Designing a minibinder for a PemK-like protein

An arginine stands on a strand of this PemK-like protein, offering a positive tip and a long, partly nonpolar stem. Nearby lie hydrophobic side chains and loops with exposed backbone. The binder is a helical protein of 65 residues.

Target sequence: MTLSPGQIVLVDWRDALPKEPNRRRPAIVVEDADLFDPAYPNVILVPLTDDPGLAIPDLCVDIQPSAENGCSKPCFALAHHVTTTSKHRITVTGSHVSASQLSQIRHRIALAIGLD

Starting binder: SLEEKFYEVMKEIGISKEEFDEYMEKGKKGDKDAIEYLEDYLLENGDEKIAADMVLYIIMAAEDN

The predicted pose of the binder on its target:
Amino acid sequence: MTLSPGQIVLVDWRDALPKEPNRRRPAIVVEDADLFDPAYPNVILVPLTDDPGLAIPDLCVDIQPSAENGCSKPCFALAHHVTTTSKHRITVTGSHVSASQLSQIRHRIALAIGLD
Amino acid sequence: SLEEKFYEVMKEIGISKEEFDEYMEKGKKGDKDAIEYLEDYLLENGDEKIAADMVLYIIMAAEDN
């Protein structure tokens, strides 16, 4: 699969137990494309959520709906929830955030881990 | 428009607007199995990128807090 920074993916958090049967959640690809071999098994992501209770204003980026990002309502990129997961858990969409939004998200990751 | 993309995908994979609306309504009432079925059906039967965009829309429209 081909992944680009700023691209939105669906992450399948489903486990074998039925109590959480569908946990597909949107996330943004934030890794530097030049640092990783395409065959590397994991990808670095930032979750998207519509839950304002998870948003820390200095550490999230507001994403307004657009044709390019495919969001149906305002959402938040939770930079402080930056994570990695296996590539076989993800499904690639045709949607992406803007280059400016990606830059803002990466800056907020740096802030969250103590870099300026 | 997103609405036009959805309509074209629904025609291609044989799901009616009425069926789509029924599953969405069940999902909004907390029936997570109905939403999972719709997502799986779309991803199994639709054009890969367009189906994934529809699933993104469904998650955002029916997402629990």

All structures and changes in binding described here are computed, and none has been measured. Mutations always refer to the binder, and each variant is compared with the running best, initially the starting design.

In the binder's fourth helix, M60 rests against target C71 and C75 and makes a backbone hydrogen bond to K73, while A61 grazes target S72 and K73. What do M60N and A61H do together?

Prediction: The variant scores far below the running best, and no reliable bound arrangement emerges. Asparagine may be too polar for this patch, or histidine too bulky; the pair cannot tell us which.

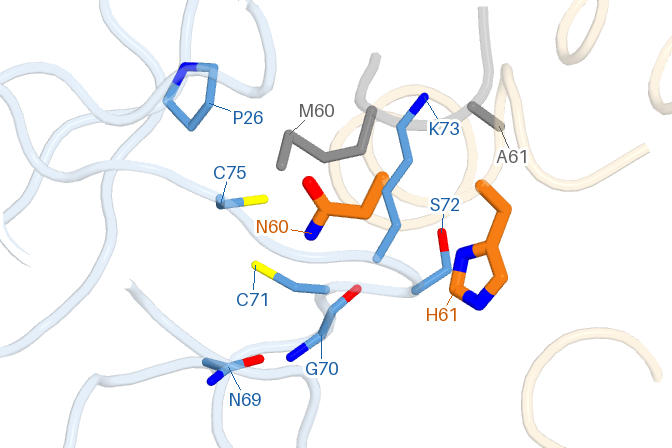
M60N and A61H near target C71, S72, K73 and C75, with old side chains gray, new ones orange and target residues blue. Dashes in these pictures mark polar contacts in a single prediction; the description keeps to bonds found in a majority of the models.

Binder D53 hydrogen-bonds to the backbone of target G94 and to S95. What happens when D53N is combined with A61G, at the alanine beside target S72?

Prediction: This pair scores below the running best. N53 keeps the bond to G94 but loses S95, while G61 gains a backbone bond to target S72. Weaker hydrogen bonding or a helix loosened by glycine could be responsible.

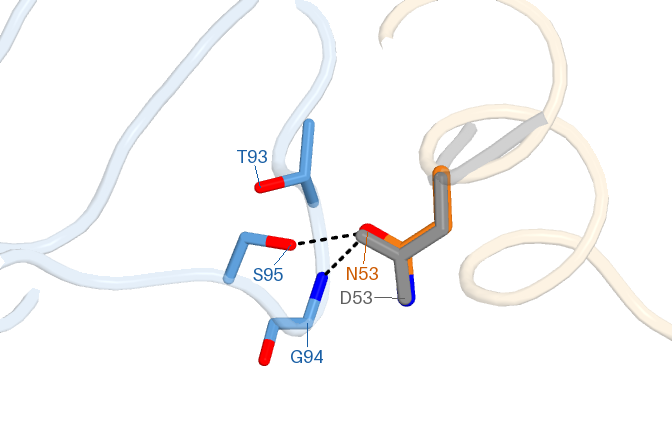
D53N beside target T93, G94 and S95.

Binder L56 nestles among target I8, L10, P26 and G70. How does L56A fare?

Prediction: It scores below the running best. Of those partners, alanine reaches only L10, probably leaving a hydrophobic hollow underfilled.

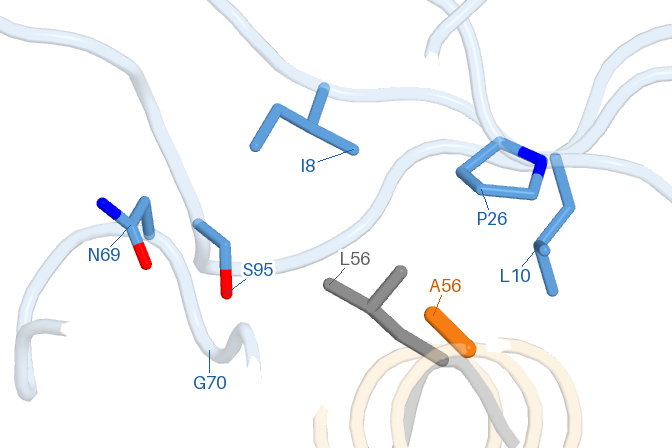
L56A among target I8, L10, P26 and G70.

Binder Y57 leans on target S72. What follows when Y57G removes the ring?

Prediction: The variant scores level with the running best. Glycine makes no lasting target contact, so the ring apparently contributes little.

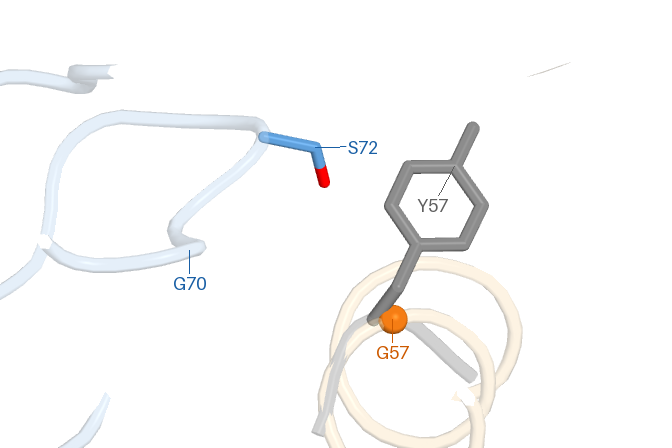
Y57G near target G70 and S72.

In the third helix, binder D33 just brushes target P21. What does the neutral side chain of D33Q bring?

Prediction: The outcome is essentially unchanged. Q33 has no consistent target partner, suggesting a peripheral position.

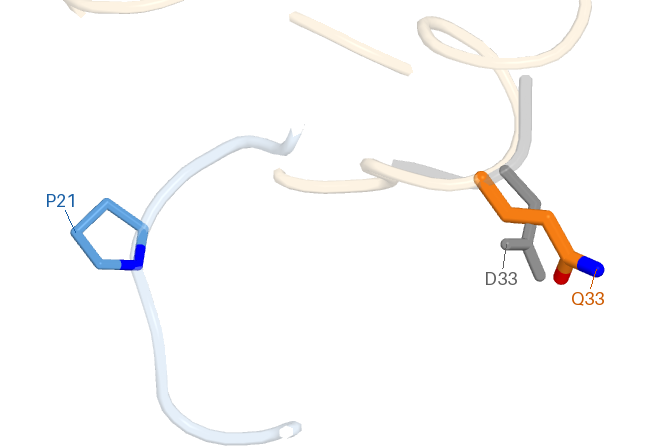
D33Q near target P21.

Return to binder L56 and its neighbors, target I8, L10, P26 and G70. What does L56E do?

Prediction: It scores far below the running best, with no dependable placement on the target. Burying a charge among nonpolar groups is costly, so this and L56A both suggest a need for hydrophobic bulk.

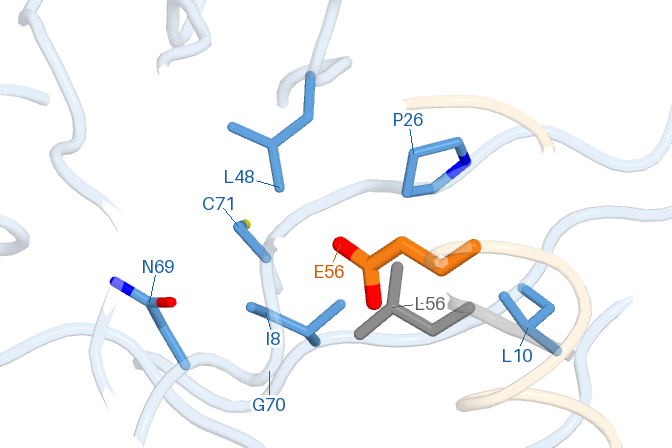
L56E, overlaid on the earlier design's pose, among target I8, L10, P26 and G70.

Binder E39 forms a salt bridge with target R24, the strand arginine, and binder A52 sits against target T93. What comes of E39Q with A52V?

Prediction: Together they score far below the running best, and the binding arrangement becomes uncertain. Lost charge, crowding by valine or both could explain it.

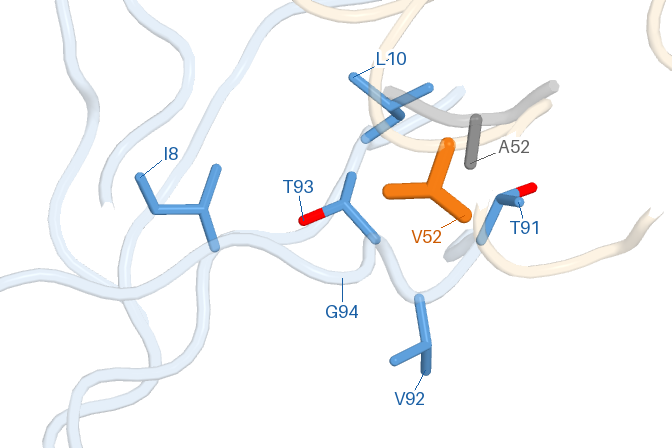
A52V, overlaid on the earlier design's pose, near target L10, T93 and G94.

Just past the fourth helix, binder E63 lies against target D50, which is also negative. How does E63M compare?

Prediction: This variant scores above the starting design and becomes the running best. M63 touches target P26, T49 and D50 and makes a backbone hydrogen bond to K73. Trading repulsion for nonpolar contact probably helps. The gain comes even though binder E36 loses its salt bridge to target R14, and binder D40 and L43 disengage from target R24.

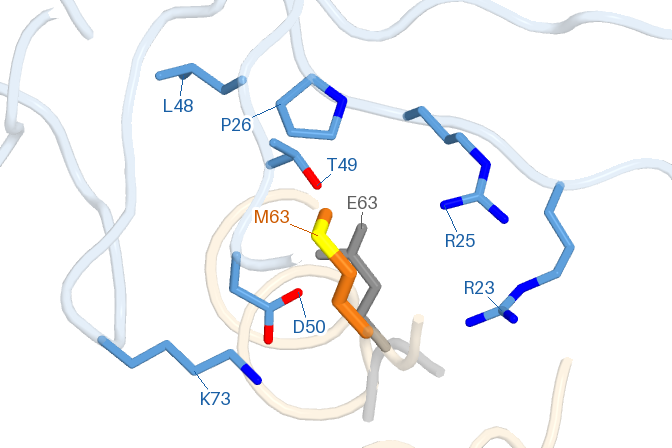
E63M beside target P26, T49, D50 and K73.

With M63 in place, binder A52 still meets target T93, and binder D53 bonds to target G94 and S95. What about A52V with D53G?

Prediction: The pair scores far below the running best and yields no convincing complex. Glycine cannot make aspartate's side-chain bonds, and valine may crowd the loop, but neither mutation is tested alone.

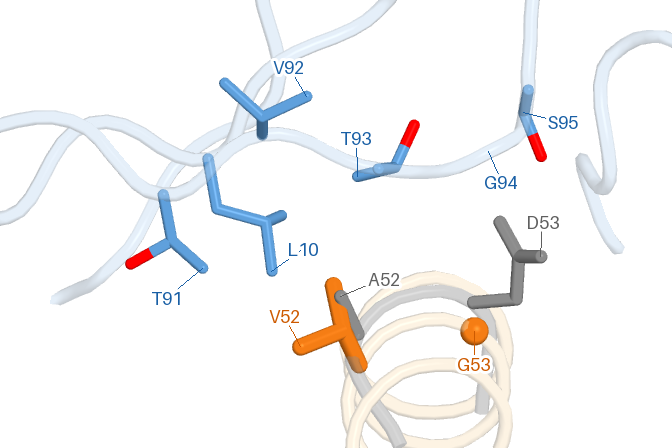
A52V and D53G beside target T93, G94 and S95.

Binder V9, in the first helix, and Y41, in the third, have no stable contact with the target. What is the effect of V9A with Y41A?

Prediction: The variant scores above the running best, and both mutations are carried forward. Neither alanine engages the target, so contacts do not explain the gain. A change in how the binder's helices settle together is one possibility.

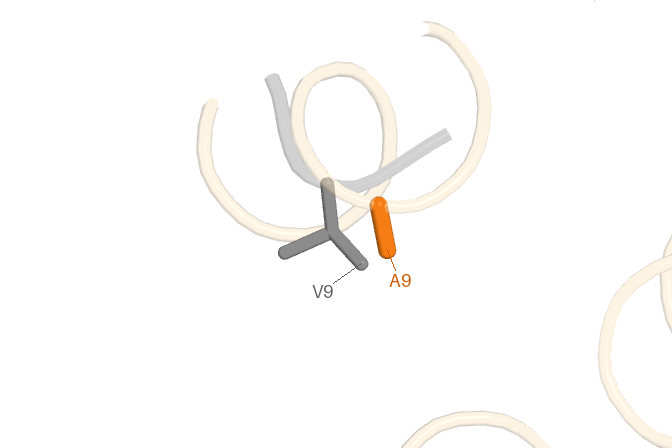
V9A, with no target residue close enough to be drawn.

Binder A52 and D53 face the target loop from T93 to S95. What happens with the aromatic pair A52F and D53Y?

Prediction: It scores far below the running best, without a trustworthy pose. The rings may be too large for this close approach, and the aspartate's hydrogen bonds are also given up.

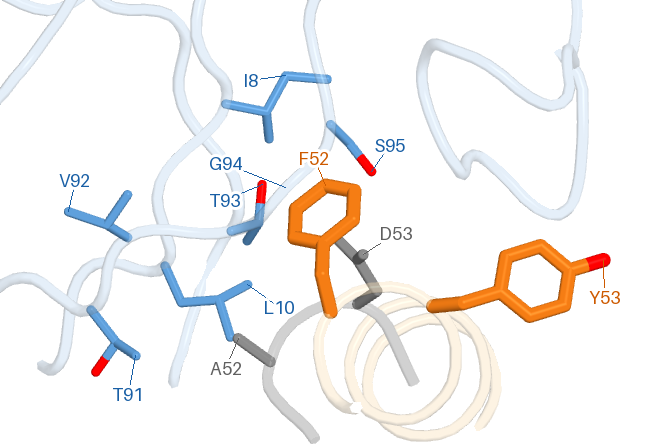
A52F and D53Y, overlaid on the earlier design's pose, near target T93, G94 and S95.

Binder E39 still forms its salt bridge with target R24. What does E39Q do on its own?

Prediction: It scores far below the running best. Q39 retains a hydrogen bond to R24, and is similar in size to glutamate, so the missing charge is the likely cause. This mutation could have been enough to explain the earlier result with A52V.

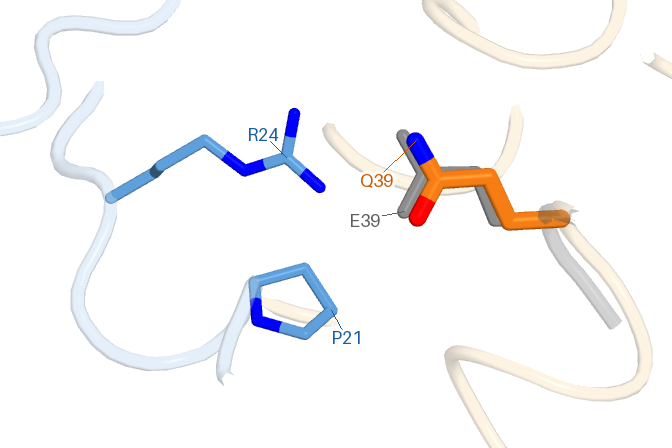
E39Q near target P21 and R24.

In the running best, binder L2 touches target A67 and G70, and binder I59 lies along target R24 and R25. How do L2I and I59V fare together?

Prediction: These modest substitutions score far below the running best. I2 loses steady contact, and V59 only skims target R24, R25 and P26. Shape and reach seem to matter, though the loss cannot be assigned to either position.

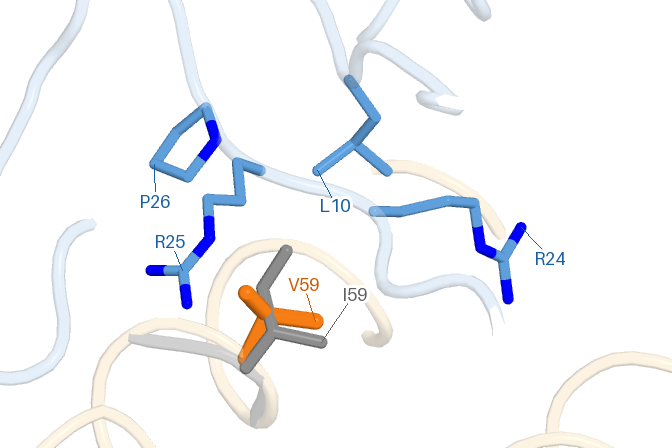
I59V near target L10, R24, R25 and P26.

Binder E36 now lacks a steady target partner. What changes with the shorter acid of E36D?

Prediction: The variant scores about even with the running best. D36 grazes target R24, and binder D64 gains a salt bridge to target K73, but these bring no clear benefit, so E36 stays.

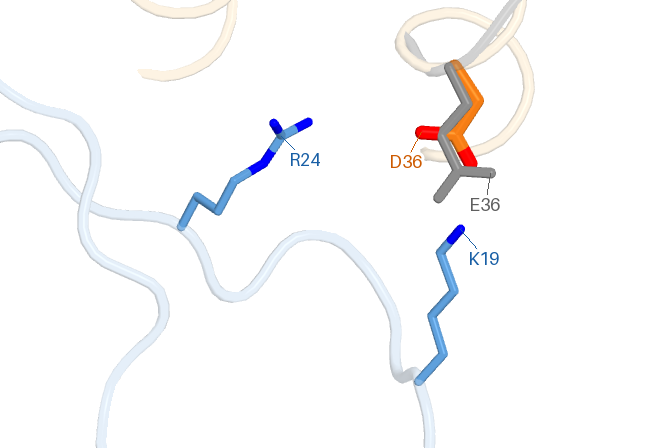
E36D near target K19 and R24.

Consider binder L2 again, against target A67 and G70. What does L2R do?

Prediction: It scores far below the running best. R2 makes only glancing contact with target C71, and new salt bridges from binder E36 and D40 to target R23 do not compensate. Leucine's nonpolar shape probably suits this loop, which would also fit the result with L2I.

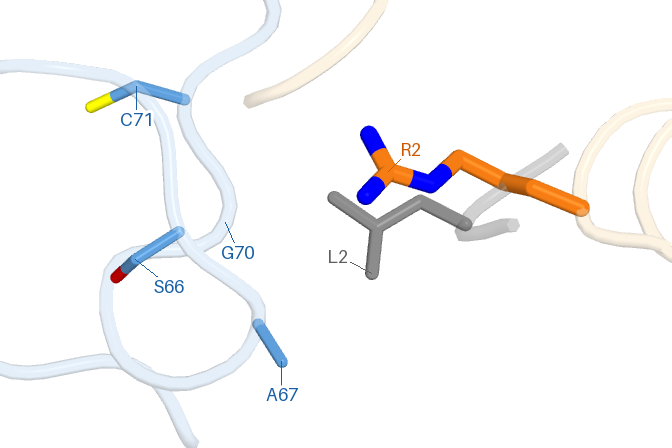
L2R near target S66, A67, G70 and C71.

Binder M60 now contacts target P26, C71 and C75, with a backbone bond to K73. How does M60I compare?

Prediction: It scores above the running best and takes its place. I60 keeps those contacts and also presses against target K73. A compact, branched hydrophobe may fit more snugly than flexible methionine, while preserving the nonpolar character that M60N removed.

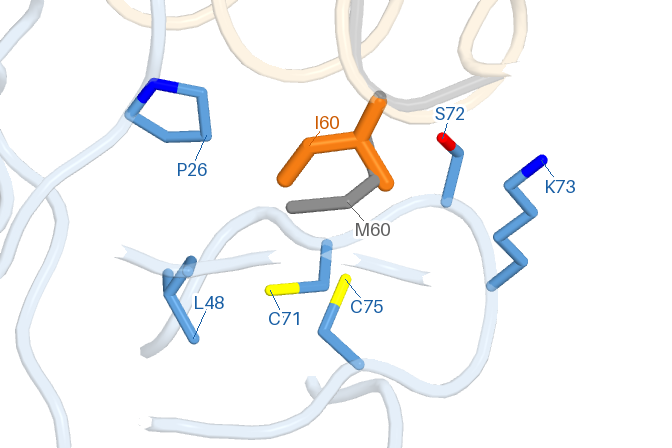
M60I among target P26, C71, K73 and C75.

Binder K26, in the second helix, has no steady target contact, and binder K32 lightly touches target P21, N22 and R23. What results from K26R with K32E?

Prediction: The pair scores much the same as the running best and is not kept. R26 remains unengaged, and E32 rests against target P21 without a salt bridge to R23, which may be why the charge reversal shows no benefit.

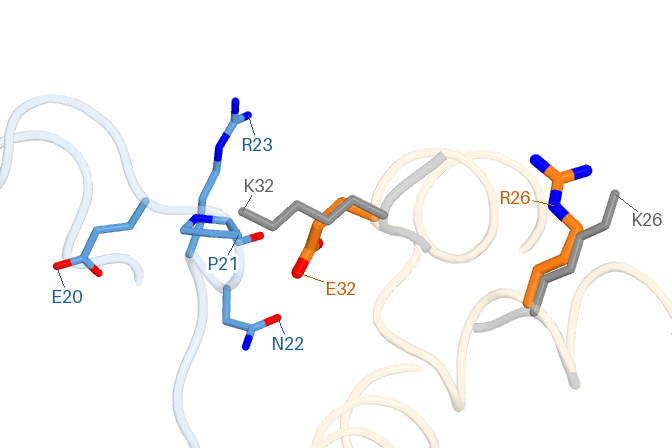
K26R and K32E, with target E20, P21, N22 and R23.

The best design overall carries V9A, Y41A, M60I and E63M. It scores far above the start in predicted binding, and its interface is modelled with confidence.

Final binder: SLEEKFYEAMKEIGISKEEFDEYMEKGKKGDKDAIEYLEDALLENGDEKIAADMVLYIIIAAMDN

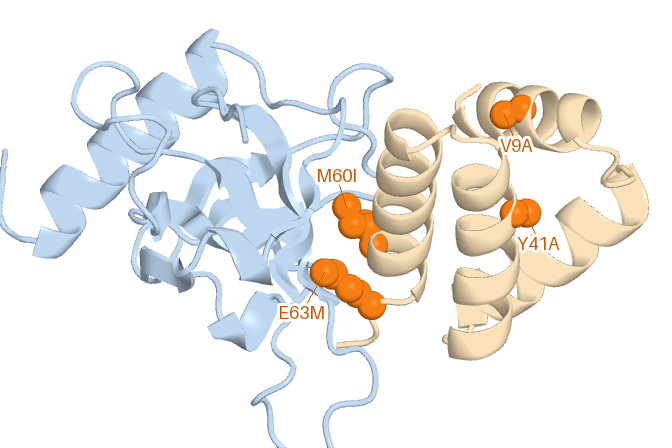
The final complex, with the target pale blue, the binder pale orange and side chains that differ from the start as orange spheres.

For this target, the predictions favor a hydrophobic face along the binder's fourth helix and the loop after it: leucine at 56 against target I8 and L10, isoleucine at 60 against target P26, C71 and C75, and methionine at 63 beside target T49 and D50. Around that face, they favor a negative charge at binder position 39 for target R24 and leucine at position 2 for target A67 and G70. Paired mutations give less certain support for a small residue at 52, an aspartate at 53 bonding to target G94 and S95, isoleucine at 59, and alanines at 9 and 41, away from the interface.

The predictions argue against shrinking or charging binder position 56, neutralizing 39, putting arginine at 2, placing aromatic rings at both 52 and 53, or leaving an acid at 63 next to target D50.